# Side-chain replacements in a minibinder against a Cse2 family protein

The target was a CRISPR-associated protein of the Cse2 family, from Gammaproteobacteria.

Target sequence: MSLTLNKESHTTEILIQWWQGLENNKGTRAELRRCTSPDKVMFQPAFQRLCQRLKPEPQEQRQLASVVGLLAHVRYTTGQKLAYQMAGNPPVVSELRFRRLLQRDRTDLYGAMIRILRMLDHRANLPDLISSVFYWGDKVRKDWAFDYFPNTPEKAAG

Starting binder sequence: METLAEKAKRLKAELDEMKKESDAFSEAREEAGPAGMTPEADRKERERFLAIERKLWEYFEVKRQM

Modelled complex:
Amino acid sequence: MSLTLNKESHTTEILIQWWQGLENNKGTRAELRRCTSPDKVMFQPAFQRLCQRLKPEPQEQRQLASVVGLLAHVRYTTGQKLAYQMAGNPPVVSELRFRRLLQRDRTDLYGAMIRILRMLDHRANLPDLISSVFYWGDKVRKDWAFDYFPNTPEKAAG
Amino acid sequence: METLAEKAKRLKAELDEMKKESDAFSEAREEAGPAGMTPEADRKERERFLAIERKLWEYFEVKRQM
């Protein structure tokens, strides 16, 4: 049975509640933050316990591990969509870095997102982060592009 | 001959339409389930992404000059 991780899914709610519980389990958060790849996240007891609850298909486990590991890098929540958080005047994530981020495939995404979350001061829209990372692909890339570029302010009318 | 202001307006209108079409395409793929998860649909998603990125970059460059 395939997981569904859209913004309003039951699985997404479970992950957010689990993330909230990390405040009372700082050791687990620290171990997850030290994982440099989803493969290392997959060996963590906390991830294994989540799998017993969520029952991901084998091909979904690395995708879920990417989500779980990145959630450990979030300390605060926001309602702003993730790519909108990256934009601004000046943008929080530069145009060059953003375009390079869009070019990454799933194997390169994890490490880049750790850096992005640090640039966002560990603040993230959790439903958007969860779905974007789990479903990373050209649909997500398009959605991010439409959130990022139009929200870069034009210079003042002269 | 097209001014920067006219180009920005044209690019914005094109982007608005591309967004509508992209949202509709992605929604239709999701609603189709396995039938929407074909290599051809993947190629169309890729083509839409590349076209959108190019158009957004053009628009951003024009806005920067204004």

All structures and binding outcomes described here were computed rather than measured.

Round 1. In the model, E61D appeared to leave the binder no better or worse at binding the target. Neither glutamate nor the shorter aspartate made steady contact from this position on the binder's second helix. The starting design was retained.

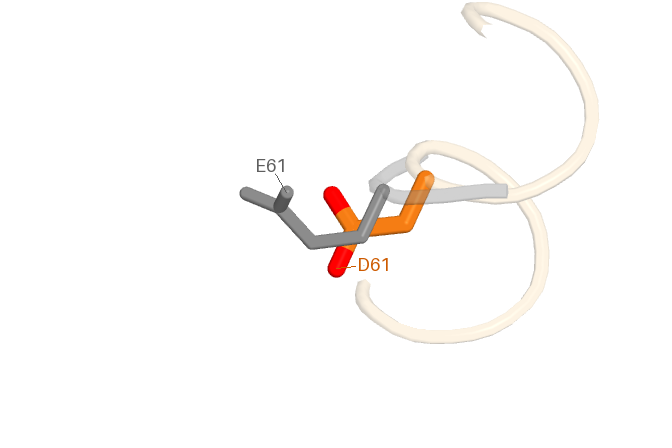
E61D, with the old side chain in gray and the new in orange; target residues, blue in the close-ups, are too distant to be drawn here. Dashes in these pictures mark polar contacts in a single prediction; a bond that most other predictions lack is treated as absent in the text.

Round 2. With S22Q, predicted binding worsened sharply. S22, on the binder's first helix, had hydrogen-bonded to target K142, whereas the variant could not be placed reliably on the target. Glutamine can also form hydrogen bonds, but may have been too long for the space. It was discarded.

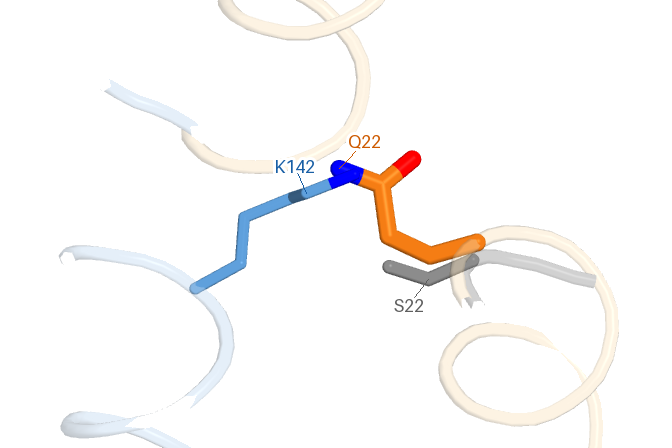
S22Q beside target K142, with the variant laid onto the earlier pose.

Round 3. W57M + M66Q was predicted to perform about as well as the best design so far. On the second helix, methionine lay against target R99 as tryptophan had, suggesting that this contact did not require a ring. At the binder's tail, glutamine lost a marginal contact with target K155, while binder L56 gained one with target F146. Neither replacement was kept.

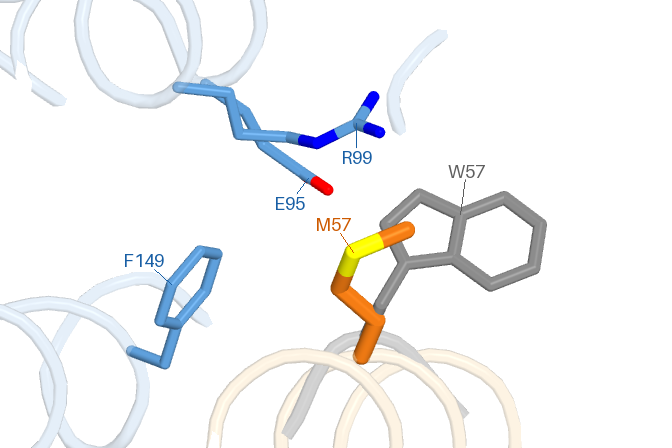
W57M with target E95, R99 and F149.

Round 4. The computed effect of K12R on binding was positive. Neither lysine nor arginine touched the target steadily from this first-helix position, so the contacts did not explain the gain. The variant became the best design so far.

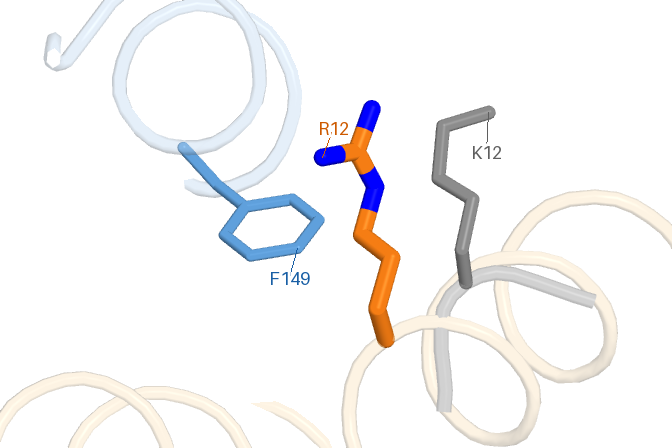
K12R near target F149.

Round 5. In the model, L15W left the binder much worse at binding. L15, on the first helix, had only grazed target F146, and with tryptophan no dependable binding arrangement emerged. The large ring may have crowded the interface or disturbed the binder's own helices. Leucine stayed.

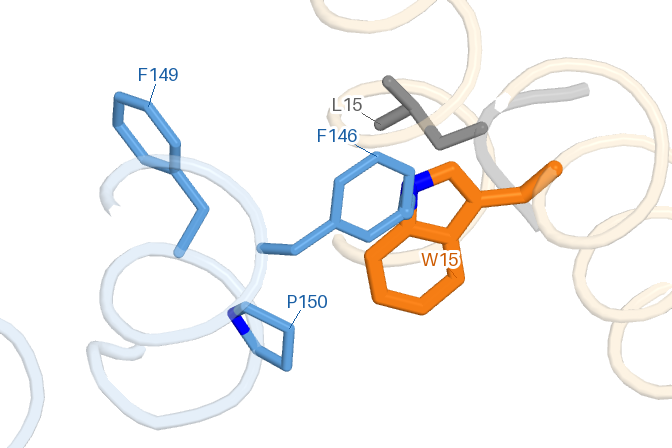
L15W with target F146, F149 and P150.

Round 6. With S26D, predicted binding improved. Serine, on the first helix, had simply rested against target K139. Aspartate kept that contact and formed salt bridges with target K139 and K142. Pairing with two lysines apparently outweighed the repulsion from nearby target D143, and S26D was carried forward.

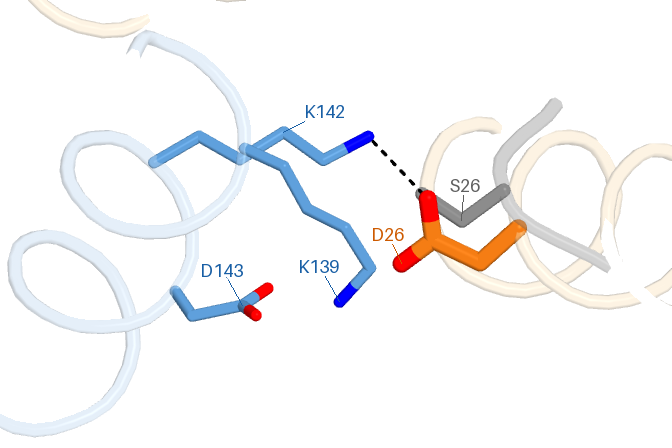
S26D with target K139, K142 and D143.

Round 7. K19E was predicted to fall far short of the best design so far. K19, on the first helix, had lain against target F146, and the variant had no reliable pose. Lysine offers an aromatic ring both a long hydrocarbon stem and a positive charge, and glutamate probably matched neither. It was rejected.

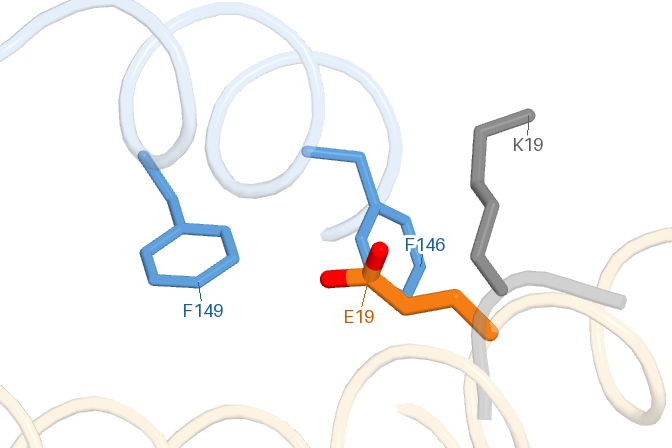
K19E near target F146 and F149, with the variant laid onto the earlier pose.

Round 8. The effect of I52V on modelled binding was positive. On the second helix, isoleucine had touched target K142 and F146. Valine, one carbon smaller, touched only F146, and binder M18 now reached that ring too. The smaller side chain may have let its neighbours settle more closely. I52V was kept.

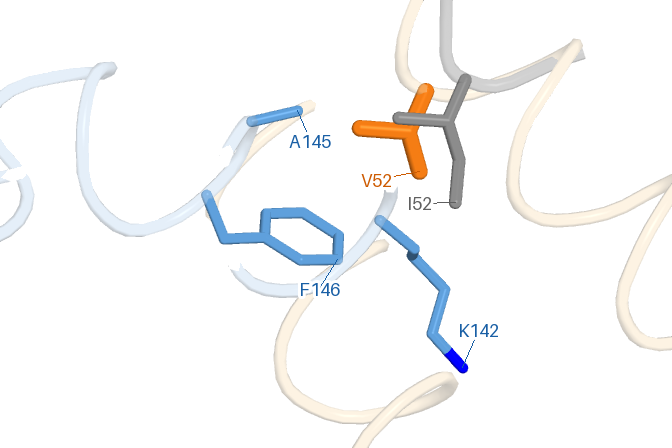
I52V with target K142, A145 and F146.

Round 9. F49D appeared in the model to weaken binding greatly. From the second helix, F49 had nestled among target L102, D138, R141 and K142; the variant could not be positioned with confidence. Despite the two basic neighbours, this site probably needed a broad nonpolar surface, and aspartate would also have faced the like charge of D138. Phenylalanine stayed.

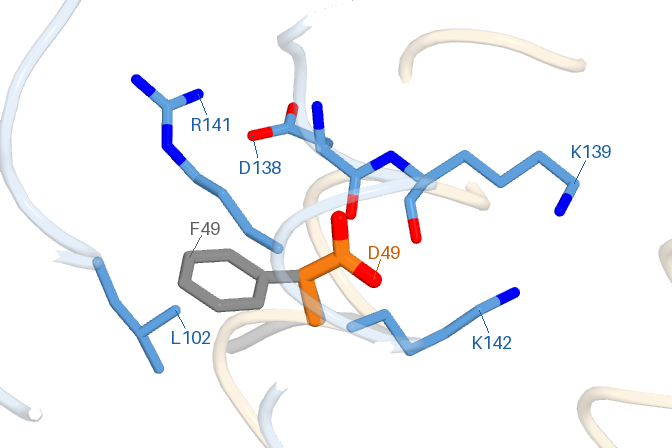
F49D with target L102, D138, K139, R141 and K142, with the variant laid onto the earlier pose.

Round 10. With D16F + D26E, both on the first helix, predicted binding improved. D16 had scarcely reached target F149, but phenylalanine packed against F149 and P150, a nonpolar patch suited to a ring. E26 kept the salt bridge to target K142, touched K139 without a salt bridge, and avoided the close approach to D143. Binder R12 now hydrogen-bonded to the backbone of target F149 and touched E154, and binder V52 reached target K142. Binder W57 and Y59 lost contact with target E95 and F149, respectively. Neither replacement could be credited alone, and both were carried forward.

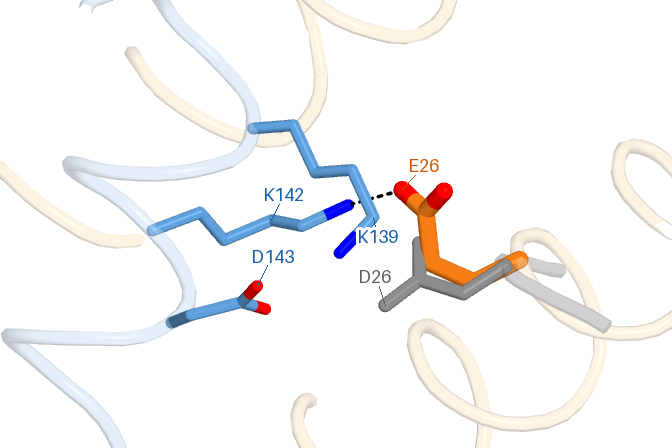
D26E with target K139, K142 and D143.

Round 11. R12Y was predicted to perform far worse than the best design so far. R12 had hydrogen-bonded to the backbone of target F149 and P150 and packed against both, as well as E154. Tyrosine kept only the packing on F149 and P150, while binder F16 lost both those contacts and binder K63 lost target K155. The ring probably competed with F16 without replacing arginine's hydrogen bonds. R12 stayed.

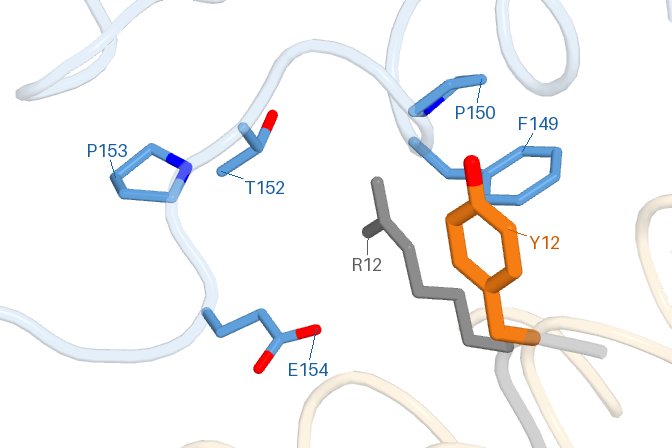
R12Y with target F149, P150, T152, P153 and E154.

Round 12. The computed effect of F60Y on binding was negative. Both rings lay against target E95 and Y148 from the second helix. However, binder R12 lost its hydrogen bonds to the target backbone, and binder L56 lost target F98. The added hydroxyl may have shifted the fit, and it was not kept.

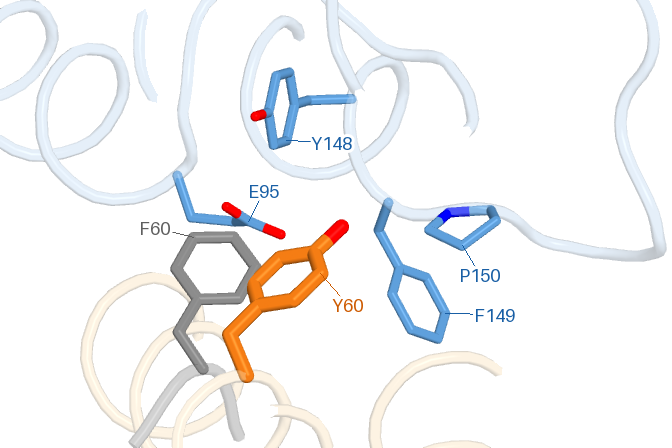
F60Y with target E95, Y148, F149 and P150.

Round 13. In the model, E45H left the binder worse at binding. Histidine preserved this second-helix position's contacts with target D138 and K139, but not the salt bridge to K142, a likely cost of removing the negative charge. Binder R29 also came near the like-charged target K139. Other contacts shifted both ways, including the loss of binder R12's hydrogen bond to target F149. E45 was retained.

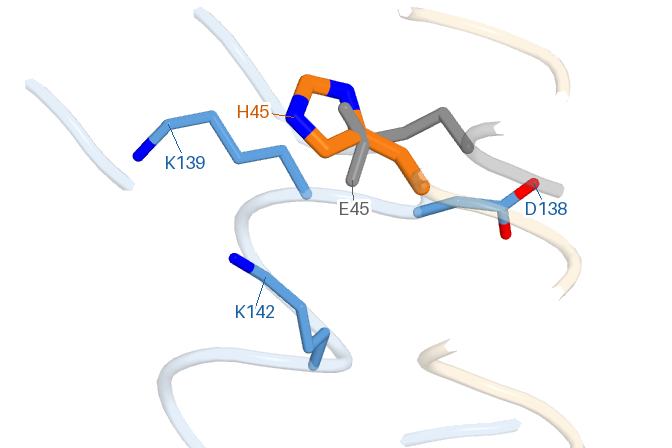
E45H with target D138, K139 and K142.

Round 14. With F60Q, predicted binding worsened. Glutamine still touched target E95 but exchanged Y148 for F149. Binder R12, L56 and K63 lost packing against target F149, F98 and K155, respectively. Together with F60Y, this suggested a preference for a wholly nonpolar ring, and F60 stayed.

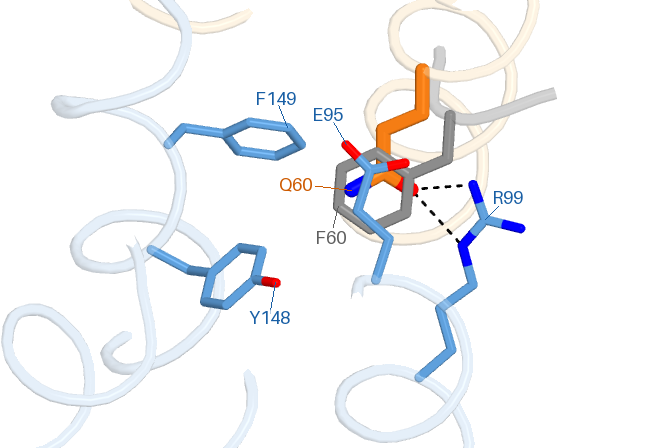
F60Q with target E95, R99, Y148 and F149.

Round 15. K19S was predicted to do much worse than the best design so far. Lysine had again rested on target F146, and the variant found no convincing pose. Because serine is neutral, the earlier result with K19E probably reflected the loss of lysine's reach or positive charge, beyond any harm from an acid. K19 was retained.

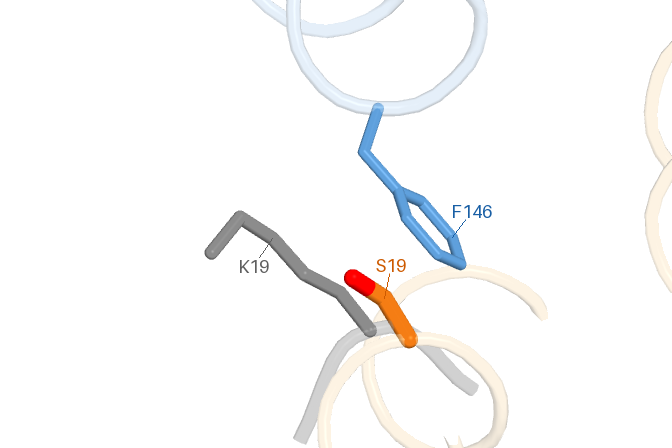
K19S near target F146, with the variant laid onto the earlier pose.

Round 16. The effect of F60Y + M66E on predicted binding was strongly negative. Y60 still touched target E95 and Y148, but glutamate lost the tail methionine's contact with target K155, despite its opposite charge. Binder K63 lost its salt bridge to target E95, its hydrogen bond to T152 and its packing on K155. The drop exceeded that for F60Y alone, suggesting that M66E added harm in this combination. Both were discarded.

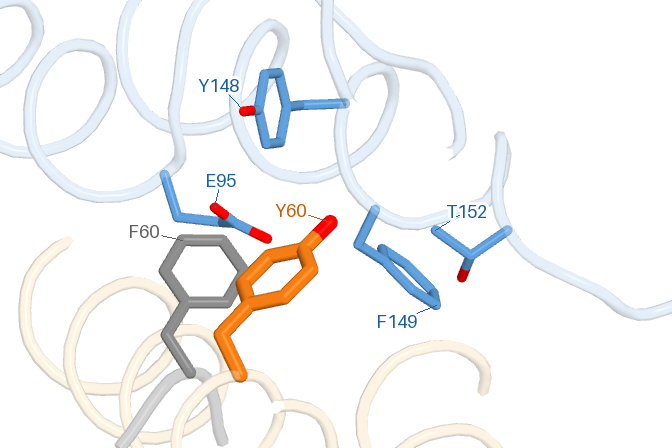
F60Y with target E95, Y148, F149 and T152.

Round 17. In the model, F16A + K19D left the binder far worse at binding, and in a different pose. Alanine lost phenylalanine's contacts with target F149 and P150. D19 formed a salt bridge with target K142 in place of lysine's packing on F146. That bridge apparently could not make up for the lost packing, although the two replacements were not separated. Neither was kept.

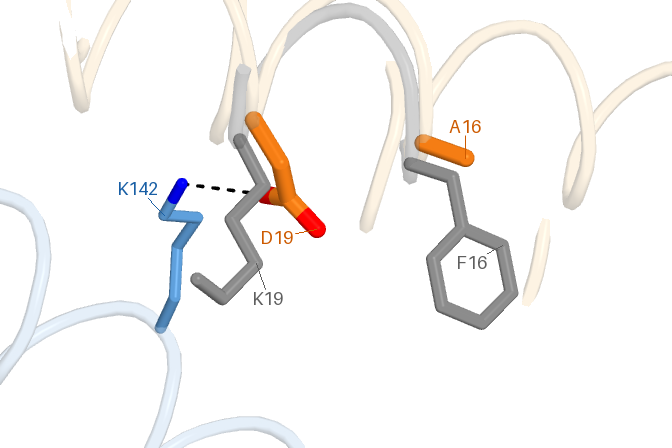
F16A + K19D with target K142, with the old binder laid onto the new pose.

The best design overall came from round 10 and differed from the start by K12R + D16F + S26E + I52V. It was predicted to bind far better than the starting design, with a confidently modelled interface.

Final binder sequence: METLAEKAKRLRAELFEMKKESDAFEEAREEAGPAGMTPEADRKERERFLAVERKLWEYFEVKRQM

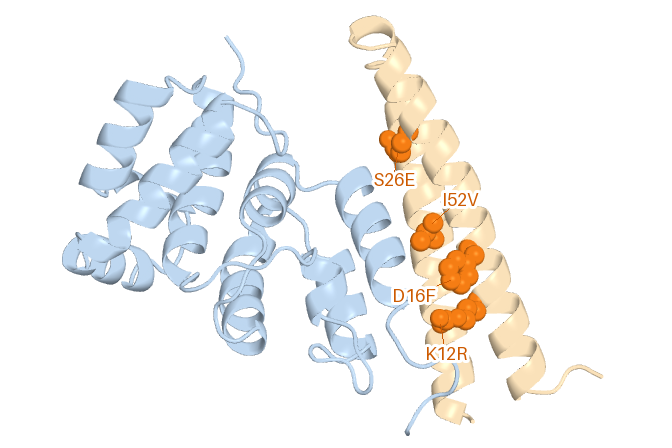
The final complex, with the target in pale blue, the binder in pale orange and the side chains that differ from the start as orange spheres.

For this target, the predictions favored nonpolar packing flanked by well-placed charges. Target F146 was covered by binder M18, the long K19 and the compact V52. Target F149 and P150 accommodated a ring at binder position 16, with arginine at 12 hydrogen-bonding to their backbone. Phenylalanine suited binder position 49, against target D138, R141 and K142, and position 60, against E95 and Y148. Around target K139 and K142, the model favored acids at binder positions 26 and 45 and a small hydrogen-bonding serine at 22. Binder R46, E53 and K63 formed salt bridges with target D138, R99 and E95, respectively, though they were never varied.

The predictions argued against extra bulk at binder positions 15 and 22, tyrosine at 12, shorter or acidic side chains at 19, more polar ones at 49 and 60, and loss of the acid at 45.